A histidine on one of the target's helices sits in the middle of this site, touched by all three CDR loops of the starting nanobody. The target is a putative zinc ribbon domain-containing protein from bacteria. All structures and binding effects described here are computed predictions, with no laboratory measurement behind them.

Target sequence: MDTKICQSCAMPMEDVSLMGTNLDGSKNEDYCTYCFQKGEFTSEVTMEEMIEICVPHMVQGGMEESEARKYISNILPTLKAWKDK

Starting nanobody: DVQLQESGGGSVQAGGSLTLSCTASGLTFPPPTSGWYRQAPGKERELIATISVWFPPKYKDSVQGRFIITRDNTGDNTKSTVTLQMNRLKPEDTAVYYCNTWRLRDTEPTWGQGTRVTVSS

In silico complex, binder last:
Amino acid sequence: MDTKICQSCAMPMEDVSLMGTNLDGSKNEDYCTYCFQKGEFTSEVTMEEMIEICVPHMVQGGMEESEARKYISNILPTLKAWKDK
Amino acid sequence: DVQLQESGGGSVQAGGSLTLSCTASGLTFPPPTSGWYRQAPGKERELIATISVWFPPKYKDSVQGRFIITRDNTGDNTKSTVTLQMNRLKPEDTAVYYCNTWRLRDTEPTWGQGTRVTVSS
Repeated sequence: MDTKICQSCAMPMEDVSLMGTNLDGSKNEDYCTYCFQKGEFTSEVTMEEMIEICVPHMVQGGMEESEARKYISNILPTLKAWKDK
Repeated sequence: DVQLQESGGGSVQAGGSLTLSCTASGLTFPPPTSGWYRQAPGKERELIATISVWFPPKYKDSVQGRFIITRDNTGDNTKSTVTLQMNRLKPEDTAVYYCNTWRLRDTEPTWGQGTRVTVSS
């Protein structure tokens, strides 16, 4: 099963409730509800800032810090929000 | 400001069950990560269960299979309730239990006030 990941913060969106919303209220399949609401990003951050936002959550979620940092630093540059920037 | 309200602590005999609840209010977005910790007298606070949008729930080995963490968010994203179902309780589970929660952009978690659980033989 392919699980979609948020193209900004890389979180898995296994459930439609985790998907963000477009301006018209429909679900956005590219970005999660934490990053994208009503057709807009919920904050303006750099990719480096997004890394620092994600790491503590992954560590409390059970990842070792260096592993979490490596994972998120490798994946974010490939995502739509950060790619070619 | 986020406010956490814990409930469900108390006394129970070994083999019994308790359900702890932790409701975060004052939210603008559901927190992606929450956890339950416990601190027994004379010991350090330890993480026993965590729930996150990035990973399936995870548990400390000593509670794996006995404790279940779940989460329910309101549809308007203003409240989030995290529940710890504790089954087959043992005297060594006696501790003060704390919940914490992380908003997406927090650099430090918000902690609950603690709720006491006593398991008698």

Numbering runs sequentially along each chain, without an antibody scheme, and that histidine is target H57. Each design adds mutations to the template, meaning the best binder so far.

Our model suggests that T50I, N100D and R103M together hinder recognition of the target. In the template, binder T50 and N100 hydrogen-bond to target Q60, and the backbone of binder R103 bonds to target H57. Isoleucine has no hydroxyl and aspartate adds a charge, so the bonds around Q60 may suffer, but the mutant cannot be placed reliably and no single mutation can be blamed.

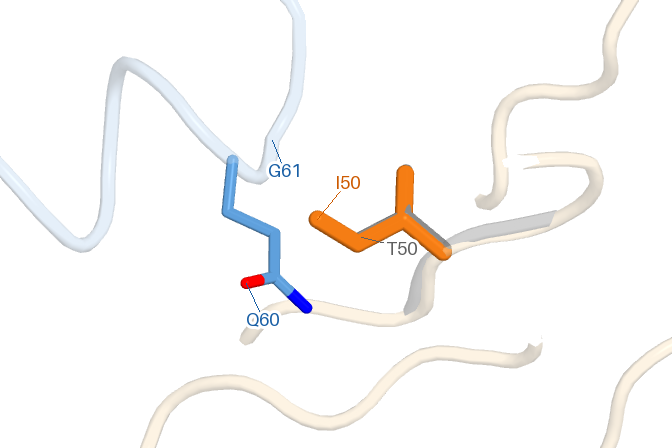
T50I laid onto the template's pose beside target Q60 and G61, with the old side chain gray, the new one orange and target residues blue. Here and below, any dashes link polar atoms that lie close in one sampled model; the text goes by what most predictions agree on, which may be fewer bonds.

Our calculations indicate that T33L, F55D and W102G strongly disfavor complex formation. Binder T33 and W102 normally lie against target H57 and Q60, while binder F55 covers target M58, G61 and M63. No dependable complex emerges, plausibly because two rings and a hydroxyl vanish while a charge arrives beside the methionines.

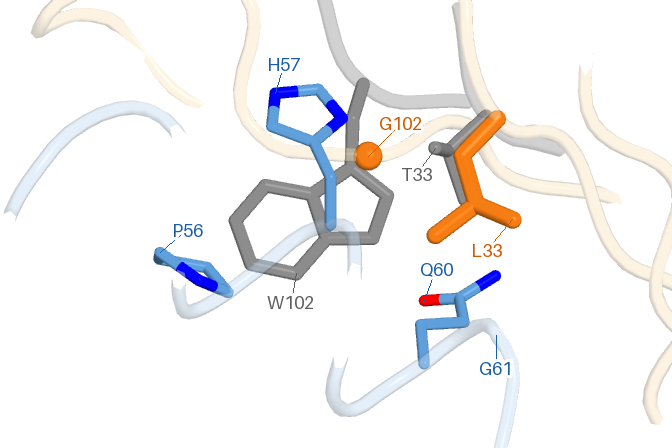
T33L and W102G laid onto the template's pose, with target P56, H57, Q60 and G61.

T33A alone: probable large impairment in predicted binding. Binder T33, in CDR1, hydrogen-bonds to target H57 and rests against both H57 and Q60. The alanine design has no trustworthy placement, which suggests that this small polar side chain does much to anchor the interface.

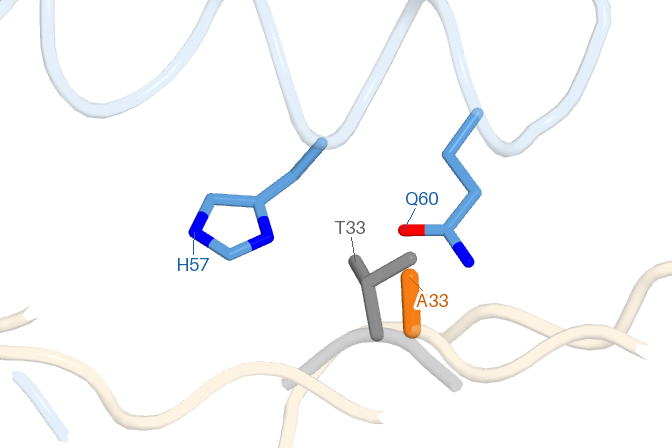
Binder T33A beside target H57 and Q60.

When you put W102Q into the binder, predicted affinity falls. This CDR3 tryptophan spreads over target P56, H57 and Q60 and hydrogen-bonds to Q60. Glutamine can form hydrogen bonds too, but lacks the broad ring, which may be why the binding mode becomes uncertain.

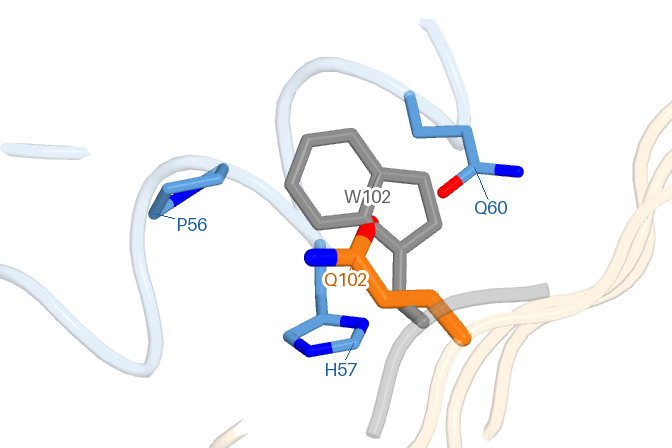
W102Q beside target P56, H57 and Q60.

Our model suggests that P32A, W102R and R105M leave recognition about the same, so the template stays. Binder A32 only grazes target Y34 and H57, where proline packed, and binder R102 keeps just the contact with H57. Binder M105 trades a hydrogen bond to target S43 for packing against target I53. New contacts may offset the losses, including hydrogen bonds from the binder's P31 backbone to target Y34 and from binder W54 to the target's C9 backbone.

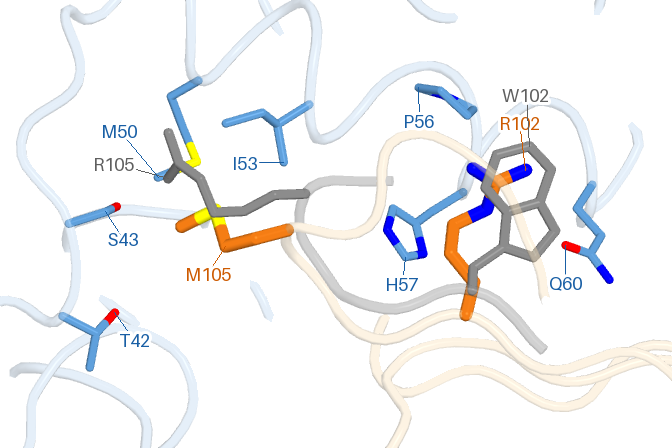
R105M and W102R with target T42, S43, M50, I53, P56, H57 and Q60.

Our calculations indicate that F29L, T33H and W102L weigh heavily against complex formation. The mutations replace the ring that touches target Q37, the threonine that bonds to target H57 and the tryptophan that covers the helix. Histidine may be too bulky for the threonine's place, though there is no reliable structure to check.

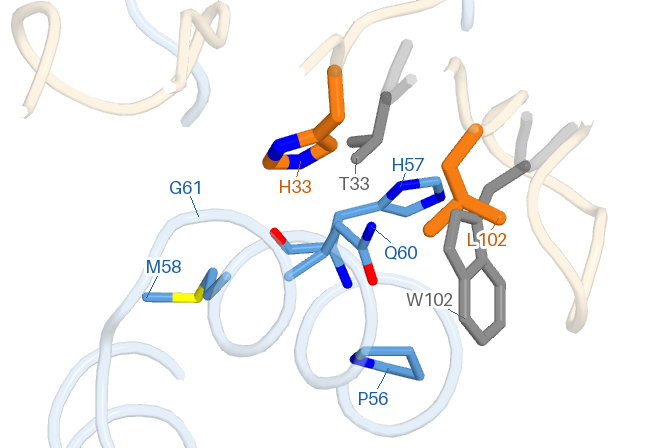
Binder W102L and T33H with target P56, H57, M58, Q60 and G61.

P30W, T33Y and L104I: probable severe impairment, by the model's estimate. Binder P30 originally just brushes target Y34, while binder L104 sits against target Y34 and I53. The new contacts cannot be read with confidence, but losing the threonine's bond to target H57 is again a plausible contributor.

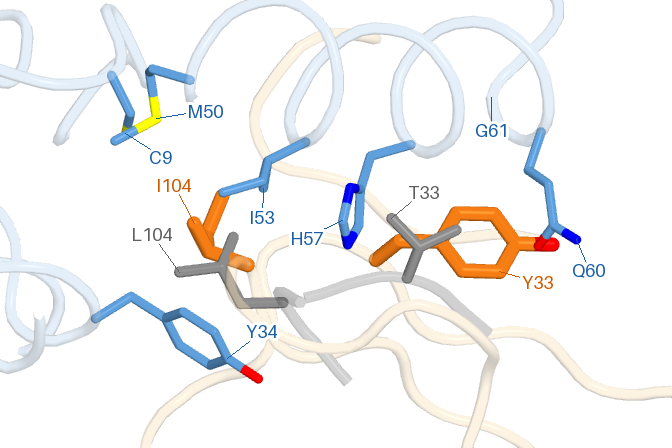
Binder L104I and T33Y with target C9, Y34, M50, I53, H57, Q60 and G61.

When you put G35Q into the binder, expected affinity drops. Binder G35 lies just within reach of target Q60, which binder Y37, T50 and N100 already surround. The mutant finds no convincing fit, perhaps because a long side chain crowds that arrangement.

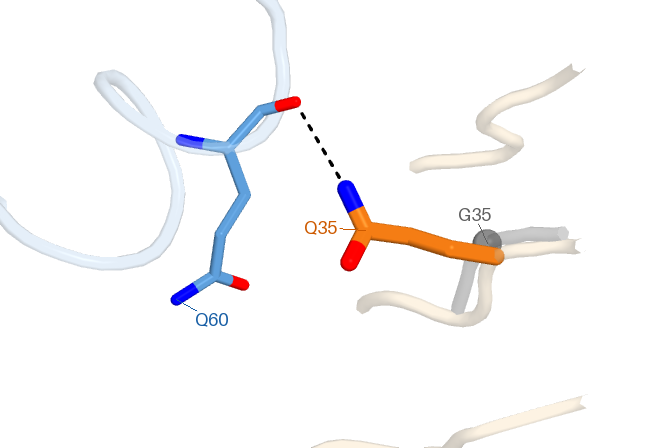
G35Q beside target Q60.

Our model suggests that T33W greatly hinders recognition. A large indole replaces the binder hydroxyl that bonds to target H57, and the complex is left poorly defined. With alanine and tryptophan each costly alone, the position appears to need both threonine's modest size and its hydrogen bond.

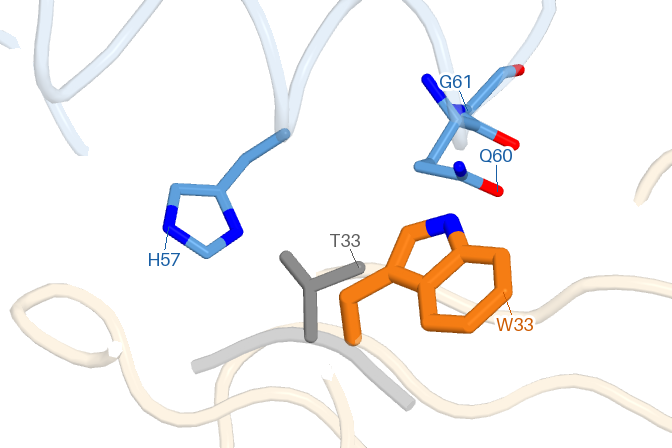
Binder T33W beside target H57, Q60 and G61.

Our calculations indicate that L104F strongly favors complex formation, and this design becomes the template. Like leucine, binder F104 contacts target Y34 and I53 and bonds through its backbone to target H57, but it also reaches target C9 and C35. The larger ring probably fills this nonpolar recess more completely. Elsewhere, binder V53 picks up target L18, and binder R103 loses its backbone bond to H57.

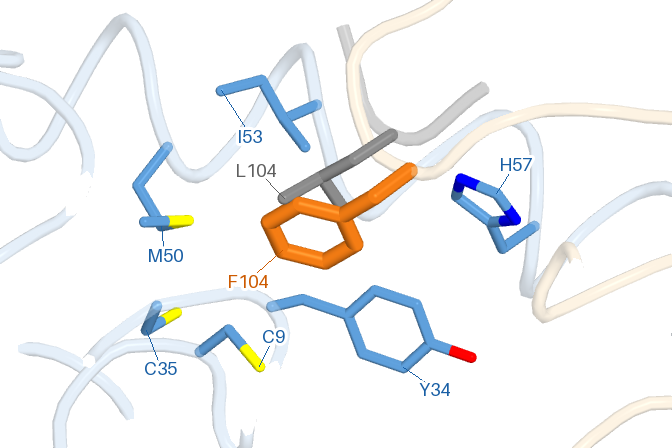
L104F among target C9, Y34, C35, M50, I53 and H57.

F29L, W54F and F55L: probable improvement in predicted binding, and all three join L104F in the template. Binder L29 keeps the contacts that F29 had with target T33 and Y34, and binder L55 still covers target M58, G61 and M63. Binder F54 holds target M11 and H57 while exchanging P12 for C54 and M58. Its smaller ring may settle closer to the helix, but the gain belongs to the set.

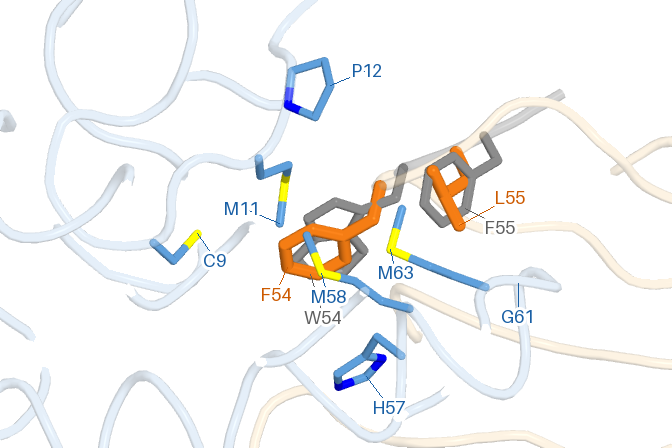
W54F and F55L with target C9, M11, P12, H57, M58, G61 and M63.

When you put R105G into this template, predicted affinity falls sharply. Binder R105 now hydrogen-bonds to target T42, S43 and the Y34 backbone, and leans on target I53. Glycine only skims I53 and H57, so the cost likely reflects the loss of a long polar arm reaching into the target's loops.

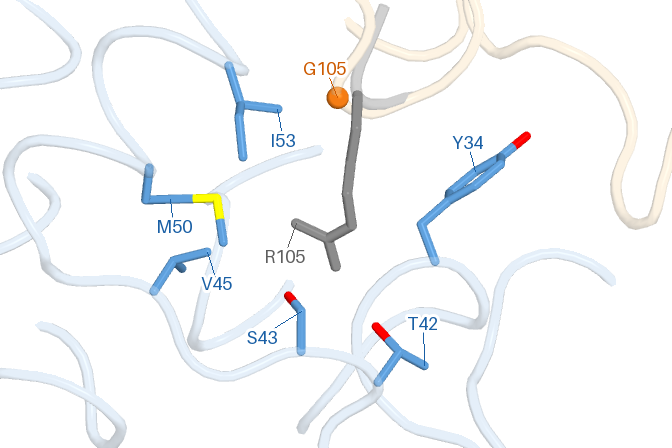
R105G with target Y34, T42, S43, V45, M50 and I53.

Our model suggests that T50R, F104Y and R105I badly hinder recognition. Binder R50 gives up target Q60 and lies along G61 and G62, while binder I105 makes none of arginine's hydrogen bonds. Binder Y104 loses target C9 and C35, possibly because its hydroxyl suits that recess poorly. The bond from binder N100 to Q60 also goes, leaving several candidate causes.

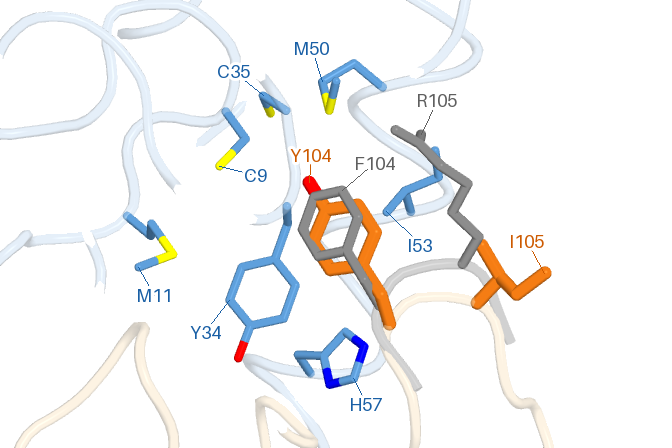
F104Y and R105I with target C9, M11, Y34, C35, M50, I53 and H57.

Our calculations indicate that W102Q, made in the current template, strongly disfavors complex formation. Glutamine still touches target H57 but loses tryptophan's packing against target P56 and its bond to target Q60. Binder T50 shifts its hydrogen bond from the Q60 backbone to that of target G61, and binder Y37 stops packing against Q60, so the disturbance seems to spread.

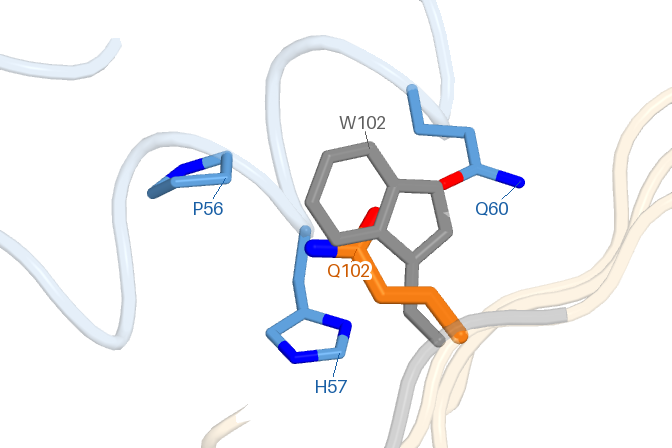
W102Q with target P56, H57 and Q60.

T50Y alone: probable impairment in modelled binding. The CDR2 tyrosine still lies against target Q60 and G61, but bonds to the backbone of H57 instead of Q60. Binder T33 and Y37 lose their packing against Q60, and binder L55 leaves G61, suggesting that the ring makes room at its neighbors' expense.

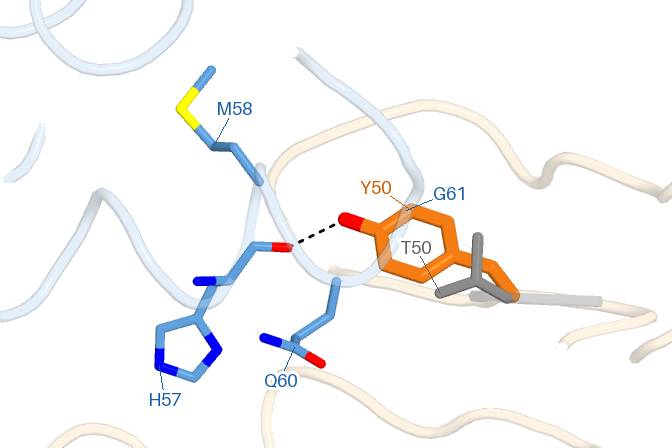
T50Y beside target H57, M58, Q60 and G61.

When you put P32V, F54W and R105G into the binder, computed affinity drops steeply. Binder V32 keeps proline's partners and binder W54 adds target P12, but binder G105 offers only a backbone bond to target H57 in place of arginine's loop contacts. Binder Y37 also lets go of target Q60. R105G was very costly alone, making it the likeliest cause.

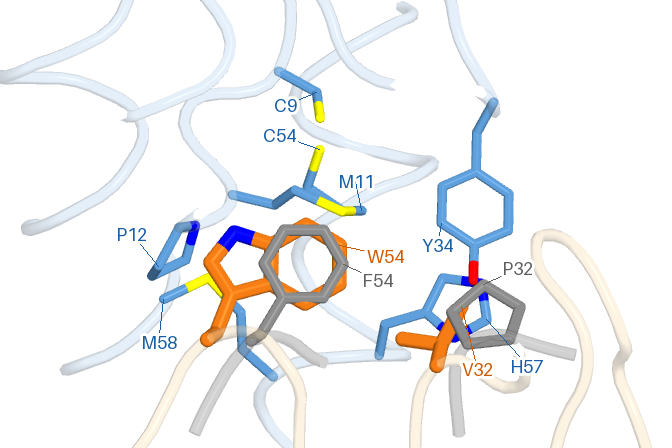
F54W and P32V with target C9, M11, P12, Y34, C54, H57 and M58.

Our model suggests that L29G hinders recognition. Binder L29 rests on target T33 and Y34, whereas glycine makes no lasting contact. Binder V53 gains a contact with Y34, apparently too little to replace the nonpolar side chain in CDR1.

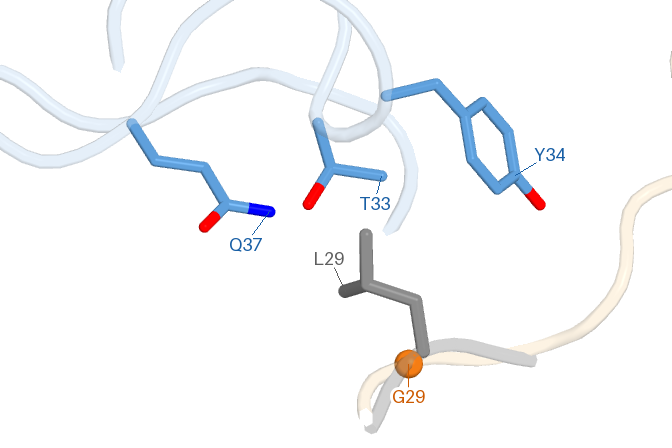
L29G beside target T33, Y34 and Q37.

Our calculations indicate that P32V, F54W and F104L make complex formation much less favorable. Binder V32 and W54 keep their predecessors' partners, but binder L104 falls short of target C35. Binder Y37 loses target Q60, and binder L55 loses target M58. This fits the earlier advantage of phenylalanine at 104, although the other mutations may contribute.

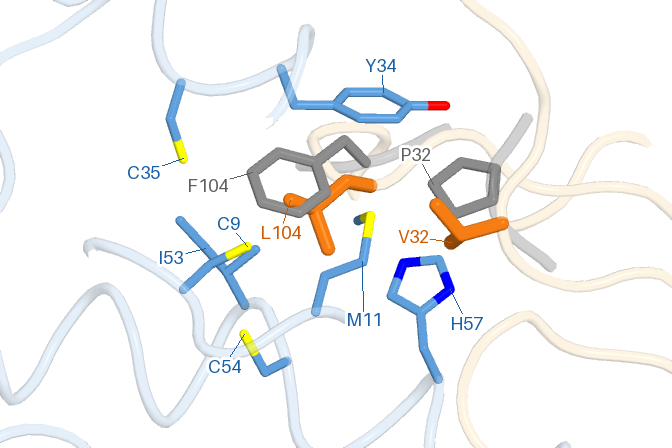
F104L and P32V with target C9, M11, Y34, C35, I53, C54 and H57.

L29V, S52D and P56Y: probable large impairment in predicted binding. Valine shortens the side chain that rests on target T33 and Y34, while binder S52 and P56 scarcely reach target H57 and G61, respectively. Added charge or a reshaped CDR2 could matter, but the mutant has no reliable placement and the contacts do not settle the cause.

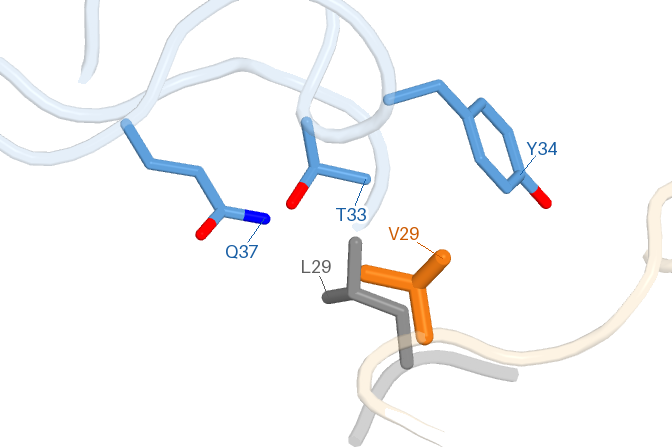
L29V beside target T33, Y34 and Q37.

The best design overall carries F29L, W54F, F55L and L104F, and is predicted to bind far better than the starting nanobody.

Final sequence: DVQLQESGGGSVQAGGSLTLSCTASGLTLPPPTSGWYRQAPGKERELIATISVFLPPKYKDSVQGRFIITRDNTGDNTKSTVTLQMNRLKPEDTAVYYCNTWRFRDTEPTWGQGTRVTVSS

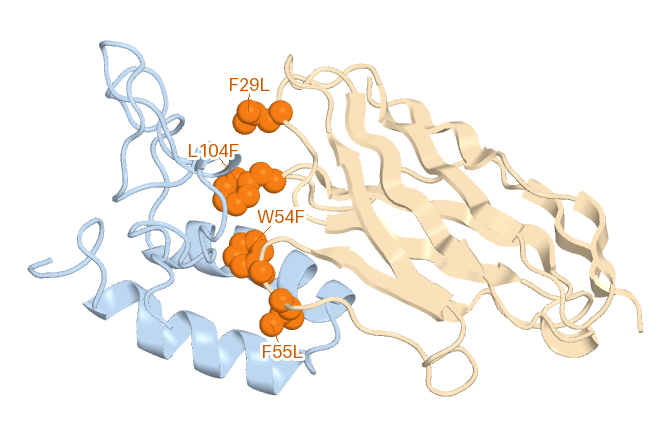
The whole final complex, with the target pale blue, the binder pale orange and side chains that differ from the start as orange spheres.

The predictions favor a binder that surrounds target H57 and Q60 with closely fitted hydrogen-bonding groups: threonines at binder positions 33 and 50, supported by Y37 and N100, with glycine leaving room at 35. Tryptophan at binder 102 is preferred to glutamine over the same helix, although arginine is tolerated in one combination.

Around that core, they favor nonpolar packing. Phenylalanine at binder 104, reaching target C9, Y34, C35 and I53, gives the clearest single gain. Binder L29, F54 and L55 are favored as a set, with the first on target T33 and Y34 and the others across target M11, M58 and M63. Arginine at binder 105 ties in the target's loops at Y34, T42 and S43, though methionine passes in an earlier combination.

The predictions argue against replacing binder T33, adding bulk at 35 or 50, or trimming 29 or 105 to glycine. In this series, the predicted gains come from refitting nonpolar side chains while the hydrogen-bonding side chains at the center stay in place.